# Nanobody mutations against a DUF2019 domain-containing protein

The target is a DUF2019 domain-containing protein from Marmoricola sp. OAE513.

Target sequence: MNADVERTLARYRDKAEAHAPLTTDHVRKANRLFKAMHQLAKELRSTEEGRAALLTMLDHPLPGVRMNAAAECLPFAPDAAVPVIEAIEQLGVFESLSAKYTLIGYRNGTLNMDW

Starting nanobody, numbered sequentially rather than by an antibody scheme: QVQLVESGGGPVEAGGSLRLSCAASGRLSSNTALAWFRQAPGKEREFLSVLLWSEGDASIADSVKGRFTMSRDPAKITVYLQMNGLKPEDTAVYYCAAQFLDTGYGLPARLILRDWGQGTQVTVSS

Structure prediction before any mutation:
């Protein structure tokens, strides 16, 4: 794996892991991390190697990390991403409502991951 | 901004039940989600449940599924947390929160925290 891709994935992973527990009471920090994660994910999605690297995050143990990574994979790998999001919808976790409405937006064509 | 007032807390014996209420001031938008959290002494706040106001669709945390349920009364602009089979481990301050569910003008759906209530104490004796 390209060293730049490895470094970008590590930065994405670290921020996603920091973001996942901030579901409740660190809104400014959570929003900063969310934006930073998205920019790193867009960078990863720009190459085949980066897309493969991002796909490795779909197996992460934290549902918040899986949910974010799966949403970022929808533009290029929906066959891998959709089942992950569907499983989160069924888990009864904080992310379950977001999982439901992200899939609705994906399926009806309103989801924009290039923001 | 939405003002939130929790009530219904108090002491209860293990195995008992309580119903918490969270009354919201003013009109709620279709994208408002109301959520329950709790915080035990020395611990981080724990997500319990969330309900989208427009649809009544609730997500309940696995740790309390089967014991806790969330519901709403649109006429009273109020959500409830019904807590059954209470255990000493459920002792905490319970908070209501208003969140915005951003559902689709080009962004992934996510909950954006906006407002907290003051909390209501639940104390479960053994």
């Amino acid at each position: 794996m390209n060293a730049d891709v490895e470094r970008t994935l590590a930065r994405y992973r670290d921020k996603a892991e920091a973001h996942a527990p901030l579901t409740t009471d660190h809104v400014r920090k959570a929003n900063r991390l969310f934006k930073a994660m998205h920019q790193l994910a867009k960078e990863l999605r720009s190459t085949e190697e980066g897309r493969a690297a991002l796909l490795t995050m779909l197996d992460h143990p934290l549902p918040g990390v899986r949910m974010n990574a799966a949403a970022e994979c929808l533009p290029f790998a929906p066959d891998a991403a959709v089942p992950v999001i569907e499983a989160i919808e069924q888990l009864g976790v904080f992310e379950s409502l977001s999982a439901k409405y992200t899939l609705i937006g994906y399926r009806n064509g309103t989801l924009n991951m290039d923001w | 901004q939405v003002q939130l007032v929790e009530s219904g807390g108090g002491p209860v014996e293990a195995g008992g039940s309580l119903r918490l209420s969270c009354a919201a001031s003013g009109r709620l938008s279709s994208n408002t989600a109301l959520a329950w959290f709790r915080q035990a002494p020395g611990k981080e706040r724990e997500f319990l449940s969330v309900l989208l106001w427009s649809e009544g669709d609730a997500s309940i945390a696995d740790s309390v599924k089967g014991r806790f349920t969330m519901s709403r009364d649109p006429a009273k602009i109020t959500v409830y947390l019904q807590m059954n089979g209470l255990k000493p481990e459920d002792t905490a301050v319970y908070y209501c929160a208003a969140q915005f569910l951003d559902t689709g003008y080009g962004l992934p759906a996510r909950l954006i925290l906006r407002d907290w209530g003051q909390g209501t104490q639940v104390t479960v004796s053994s």

Every structure and binding outcome here is a computed prediction, not a measurement.

## Round 1: G106Y

The G106Y variant is predicted to bind less strongly than its parent, the starting design, and is dropped. Gly106, in the binder's CDR3, makes a backbone-to-backbone hydrogen bond with target Asn112. The tyrosine variant cannot be placed on the target with confidence, so its contacts are unknown. A large ring may not fit where the two backbones meet.

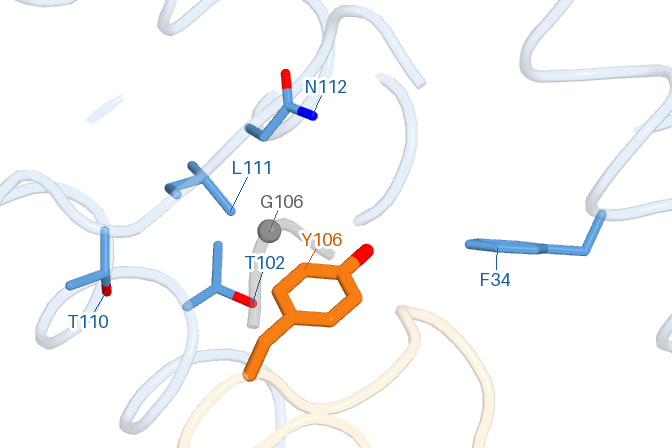
G106Y laid onto the parent's pose, with the old side chain in gray, the new one in orange, and target Phe34, Thr102, Thr110, Leu111 and Asn112 in blue. Each close-up shows one of several predicted models, with close polar atoms joined by dashes; the text goes by what most predictions agree on, which may be fewer bonds.

## Round 2: L107G

Relative to the parent, L107G makes the nanobody a better predicted binder, and it is carried forward. Leu107 in CDR3 lies against target Trp115, whereas glycine only grazes target Leu111, Asn112 and Trp115. Next door, binder Pro108 trades its contact with target Leu111 for one with Phe34. Removing a hydrophobic contact would normally cost something, so the benefit may come from letting the loop settle differently.

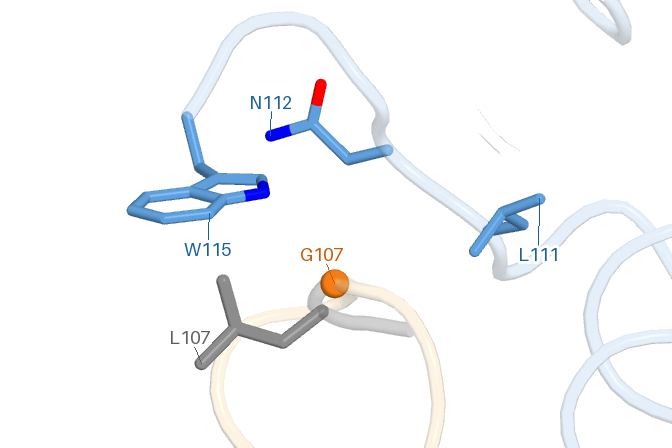
L107G with target Leu111, Asn112 and Trp115.

## Round 3: Y105N

Y105N is predicted to leave binding about unchanged, so the parent stays. Tyr105 in CDR3 only brushes target Asn112, and asparagine does the same. In this conformation of the loop, the ring apparently has little to lose.

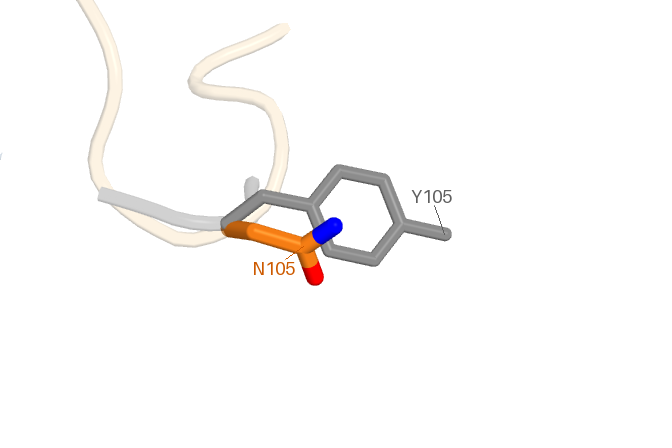
Y105N, with no target residue near enough to be drawn.

## Round 4: P108R

Following P108R, the target is expected to be bound far better, and this variant becomes the parent. Pro108 in CDR3 touches target Phe34 and Met113. Arginine keeps both and reaches Met67 and Ala71 as well. These partners are nonpolar and no salt bridge appears, which suggests that the length of the side chain is what helps.

Binder Tyr105 also comes to rest against target Phe34 and Lys35, hydrogen bonding to the lysine, while binder Ala109 loses a backbone hydrogen bond to target Ser98. Releasing proline's constraint on the backbone may therefore contribute too.

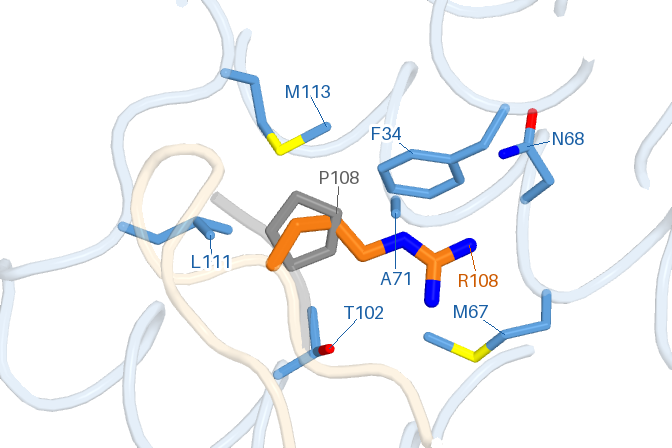
P108R with target Phe34, Met67, Asn68, Ala71, Thr102, Leu111 and Met113.

## Round 5: G106V

In predicted binding, G106V makes the nanobody far inferior to the parent, and it is discarded. The backbone hydrogen bond from binder Gly106 to target Asn112 gives way to a backbone hydrogen bond and packing with target Trp115. Binder Tyr105 loses its packing with target Phe34 and its bond to Lys35, and framework Phe37 leaves target Thr24. The branched side chain seems to disturb the fit well beyond its own position.

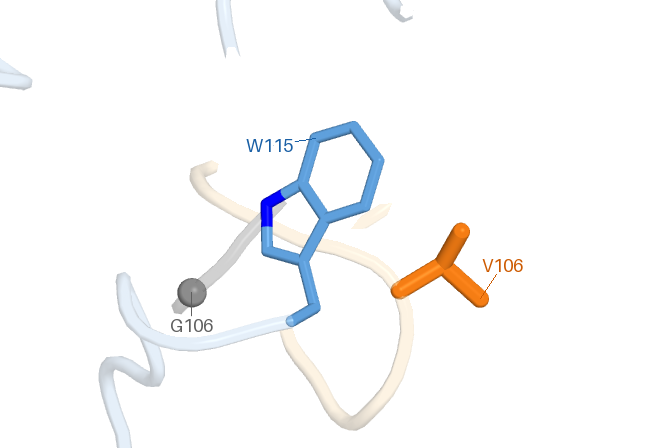
G106V with target Trp115, the parent laid onto the variant's pose.

## Round 6: G106N

As a result of G106N, much predicted affinity is lost, and Gly106 stays. Asparagine preserves the backbone hydrogen bond to target Asn112 and adds contact with Trp115, although binder Tyr105 no longer bonds to target Lys35. Keeping the backbone pairing is evidently not enough. With aromatic, branched and polar replacements all faring worse, the loop probably needs glycine's small size or conformational freedom here.

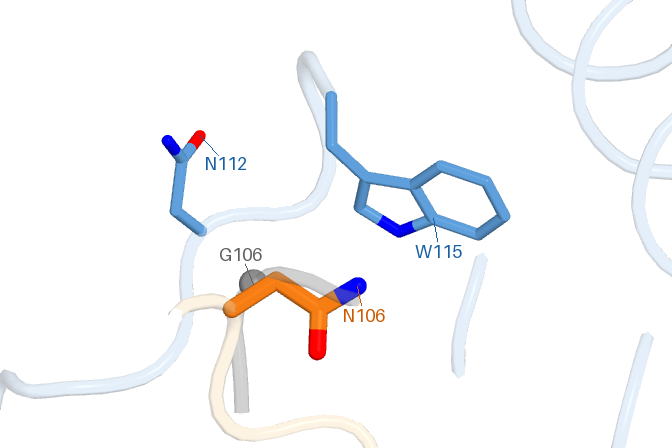
G106N with target Asn112 and Trp115.

## Round 7: Y105G

The Y105G variant is modelled as binding far less strongly than the parent and is set aside. Binder Tyr105 now packs against target Phe34, Lys35 and Trp115, with a hydrogen bond to Lys35 and a backbone hydrogen bond to Trp115. Glycine retains only a glancing contact with Trp115. Binder Arg108 also shifts from target Met113 toward Asn68 and Thr102.

Position 105 was indifferent to asparagine in round 3, but that was before P108R brought it against this surface. Its bulk now appears to matter, though a third consecutive glycine may also leave the loop too flexible.

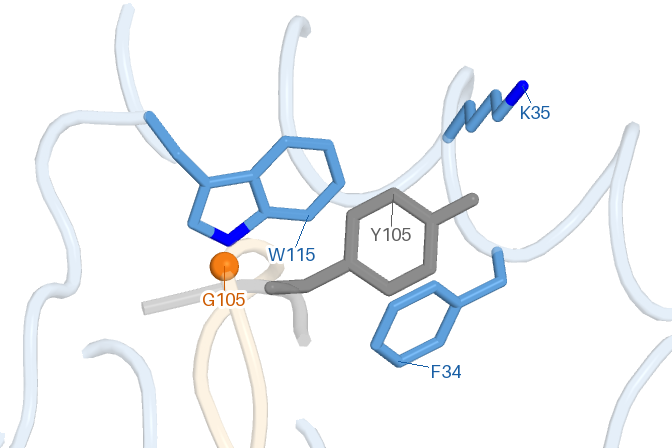
Y105G with target Phe34, Lys35 and Trp115.

## Round 8: L101Q

Compared with the parent, L101Q gives a much poorer predicted binder and is not kept. Leu101 in the binder's CDR3 packs against the target's Tyr101, which glutamine hardly reaches. A polar amide is probably a poor substitute for leucine against that ring.

Elsewhere, binder Phe47, Ile112 and Leu113 gain contacts with target Gly92, Val27 and Phe94, respectively. Binder Phe37 leaves target Thr24, binder Arg108 leaves target Met113, and the hydrogen bond from binder Tyr105 to target Lys35 disappears. Such scattered changes suggest that the leucine helps seat the whole binder.

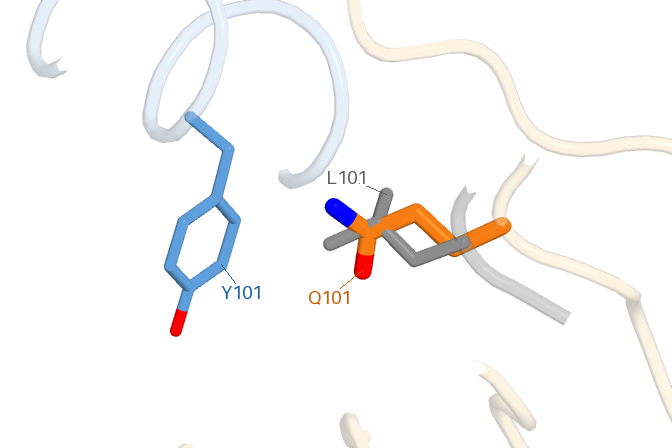
L101Q with target Tyr101.

## Round 9: R108N

R108N is predicted to leave the nanobody a poorer binder, so Arg108 is retained. Asparagine still touches target Met113 and forms a hydrogen bond to Thr102, but it gives up Phe34, Met67 and Ala71. The new bond apparently cannot repay the lost packing. Proline and asparagine are both short and both trail arginine, which supports reach as the useful property.

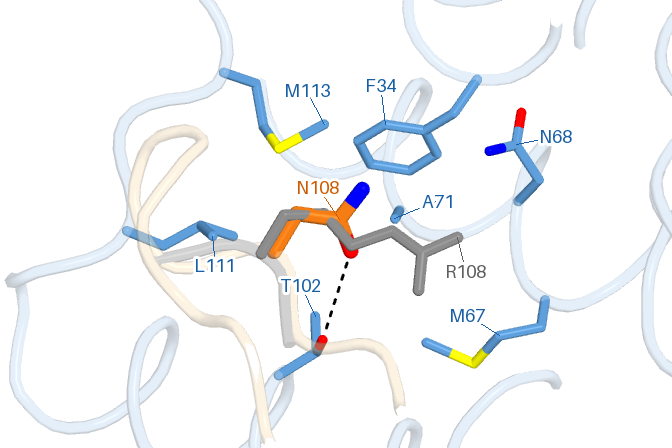
R108N with target Phe34, Met67, Asn68, Ala71, Thr102, Leu111 and Met113.

## Round 10: A33R

After A33R, the target is expected to be bound far worse, and the parent is unchanged. Ala33 in CDR1 makes only marginal contact with target Leu97, and arginine does no more. Binder Leu52 loses its packing with target Tyr101, and binder Tyr105 loses its bond to target Lys35. The direct contacts do not explain so large a drop, though a long, charged side chain could crowd the neighboring loops.

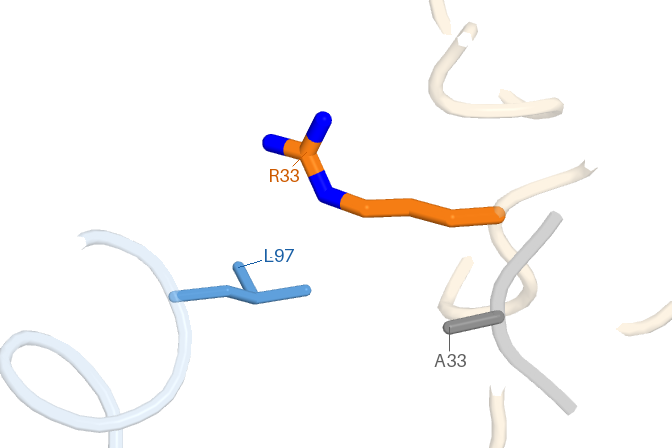
A33R with target Leu97.

## Round 11: Q99Y

By the prediction, Q99Y makes the binder superior to the parent, and it is adopted. In the parent, CDR3 residue Gln99 only skims target Thr23 and Phe94. Tyrosine packs against target Thr24 and Phe94 and hydrogen bonds to the Thr24 backbone. It plausibly suits this site because it offers a ring to the phenylalanine and a hydroxyl to the main chain. Nearby, binder Leu113 moves from target Thr24 to Asp25, and framework Trp116 also leaves Thr24.

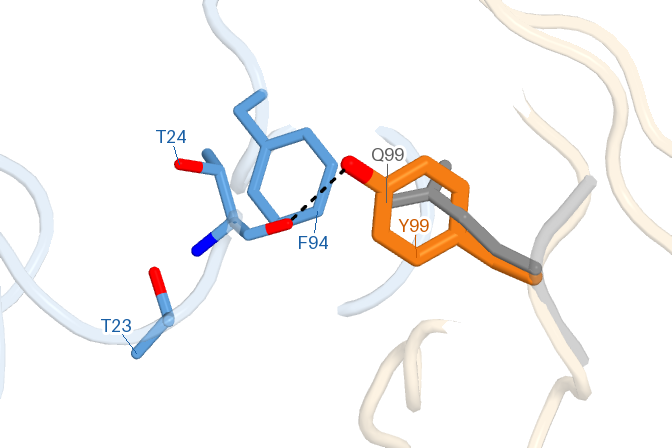
Q99Y with target Thr23, Thr24 and Phe94.

## Round 12: Y105I

With Y105I, predicted affinity is essentially neither gained nor lost, and Tyr105 stays. Isoleucine keeps the packing against target Phe34 and Trp115 but loses the Lys35 contacts and the backbone hydrogen bond to Trp115. Binder Arg108 also loses target Met113.

Set beside the glycine result, this suggests that hydrophobic bulk is the main requirement at position 105. It also means that losing the Lys35 bond is unlikely, by itself, to explain the large drops in earlier rounds.

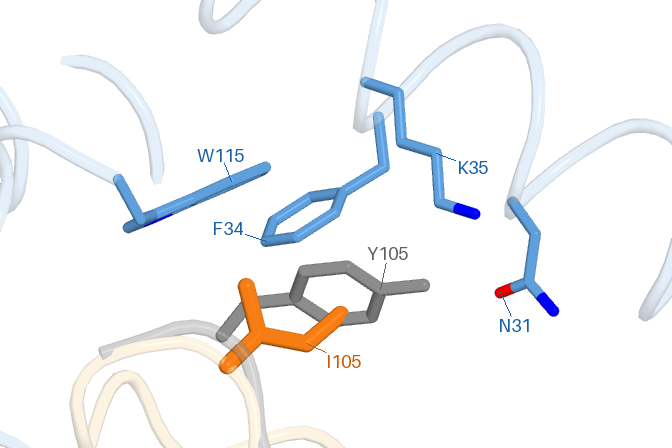
Y105I with target Asn31, Phe34, Lys35 and Trp115.

## Round 13: Y105W

In the model, the Y105W variant seems to bind about as strongly as the parent, which is retained. Like tyrosine, tryptophan lies against target Phe34, Lys35 and Trp115 and makes the backbone hydrogen bond to Trp115. Only the bond to Lys35 is missing. Once this patch is covered, a larger ring appears to add nothing.

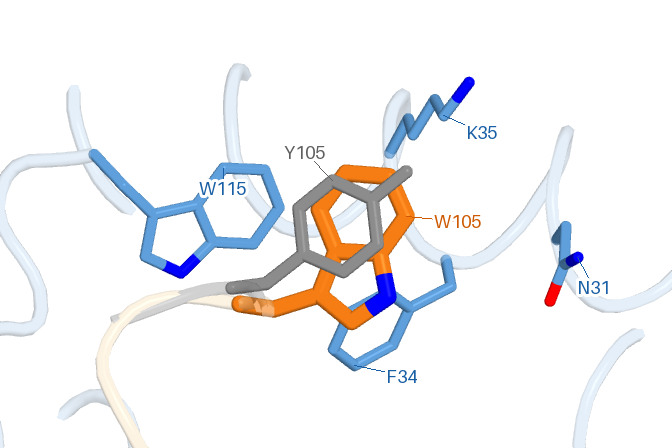
Y105W with target Asn31, Phe34, Lys35 and Trp115.

## Round 14: L113I

Relative to the parent, L113I yields a roughly equivalent predicted binder and is not taken forward. Leu113 in CDR3 touches target Asp25, whereas isoleucine touches Thr24. Binder Tyr99 stops packing against target Thr24 and moves its hydrogen bond to the Thr23 backbone. Framework Trp116 takes over both the packing and the backbone bond at Thr24, while binder Arg108 loses target Met67. These exchanges seem to cancel, so this stretch of the target may accept more than one arrangement.

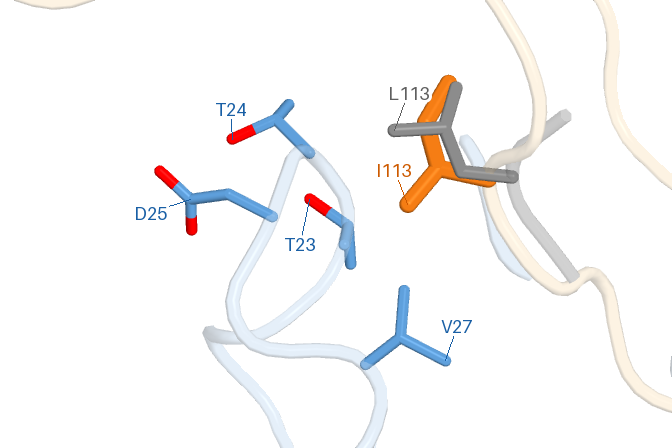
L113I with target Thr23, Thr24, Asp25 and Val27.

## Round 15: Y99I

Y99I is predicted to leave the nanobody a poorer binder than the parent, so Tyr99 remains. Isoleucine still packs against target Phe94 but has neither the packing nor the backbone hydrogen bond with Thr24. Binder Leu113 also loses target Asp25. Since polar glutamine and nonpolar isoleucine both trail tyrosine, the position probably benefits from engaging Phe94 and Thr24 together.

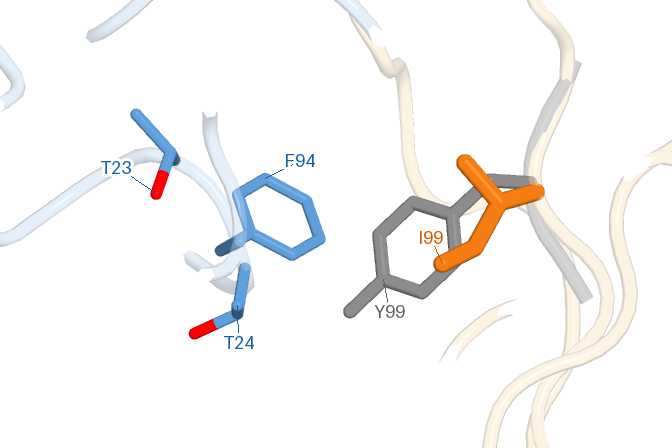
Y99I with target Thr23, Thr24 and Phe94.

## The final design: Q99Y/L107G/P108R

The best design is the round 11 variant, Q99Y/L107G/P108R. It is predicted to bind far better than the starting nanobody, with a confidently modelled interface.

Final sequence: QVQLVESGGGPVEAGGSLRLSCAASGRLSSNTALAWFRQAPGKEREFLSVLLWSEGDASIADSVKGRFTMSRDPAKITVYLQMNGLKPEDTAVYYCAAYFLDTGYGGRARLILRDWGQGTQVTVSS

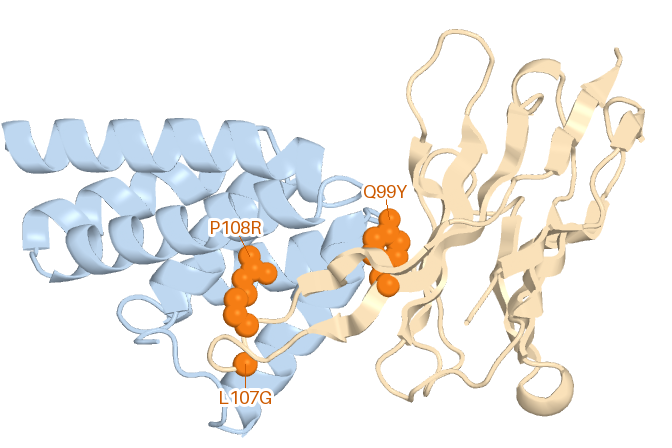
The whole final complex, with the target in pale blue, the binder in pale orange and the side chains that differ from the start as orange spheres.

## What the target wants from a binder

The predictions favor an interface carried mainly by CDR3. Position 108 does best with arginine, long enough to reach target Phe34, Met67, Ala71 and Met113. With that in place, position 105 needs bulk against target Phe34 and Trp115, and tyrosine, isoleucine and tryptophan serve about equally. Glycine is favored at 106, where the backbone pairs with target Asn112, and over leucine at 107. Position 99 prefers tyrosine spanning target Thr24 and Phe94, position 101 prefers leucine against target Tyr101, and 113 accepts leucine or isoleucine.

Other modelled contacts were never tested by mutation. Binder Phe37, Phe47, Val50 and Leu111 cover the hydrophobic patch of target Val93, Phe94 and Leu97. Binder Glu55 forms a salt bridge with target Lys100 and a hydrogen bond to Tyr101, while binder Ala109 and Arg110 hydrogen bond to target Thr102 and Asn31, respectively.

On the binder, the predictions argue against adding a side chain at 106, shortening 108, stripping 105 to glycine, or placing isoleucine at 99, glutamine at 101 or arginine at 33.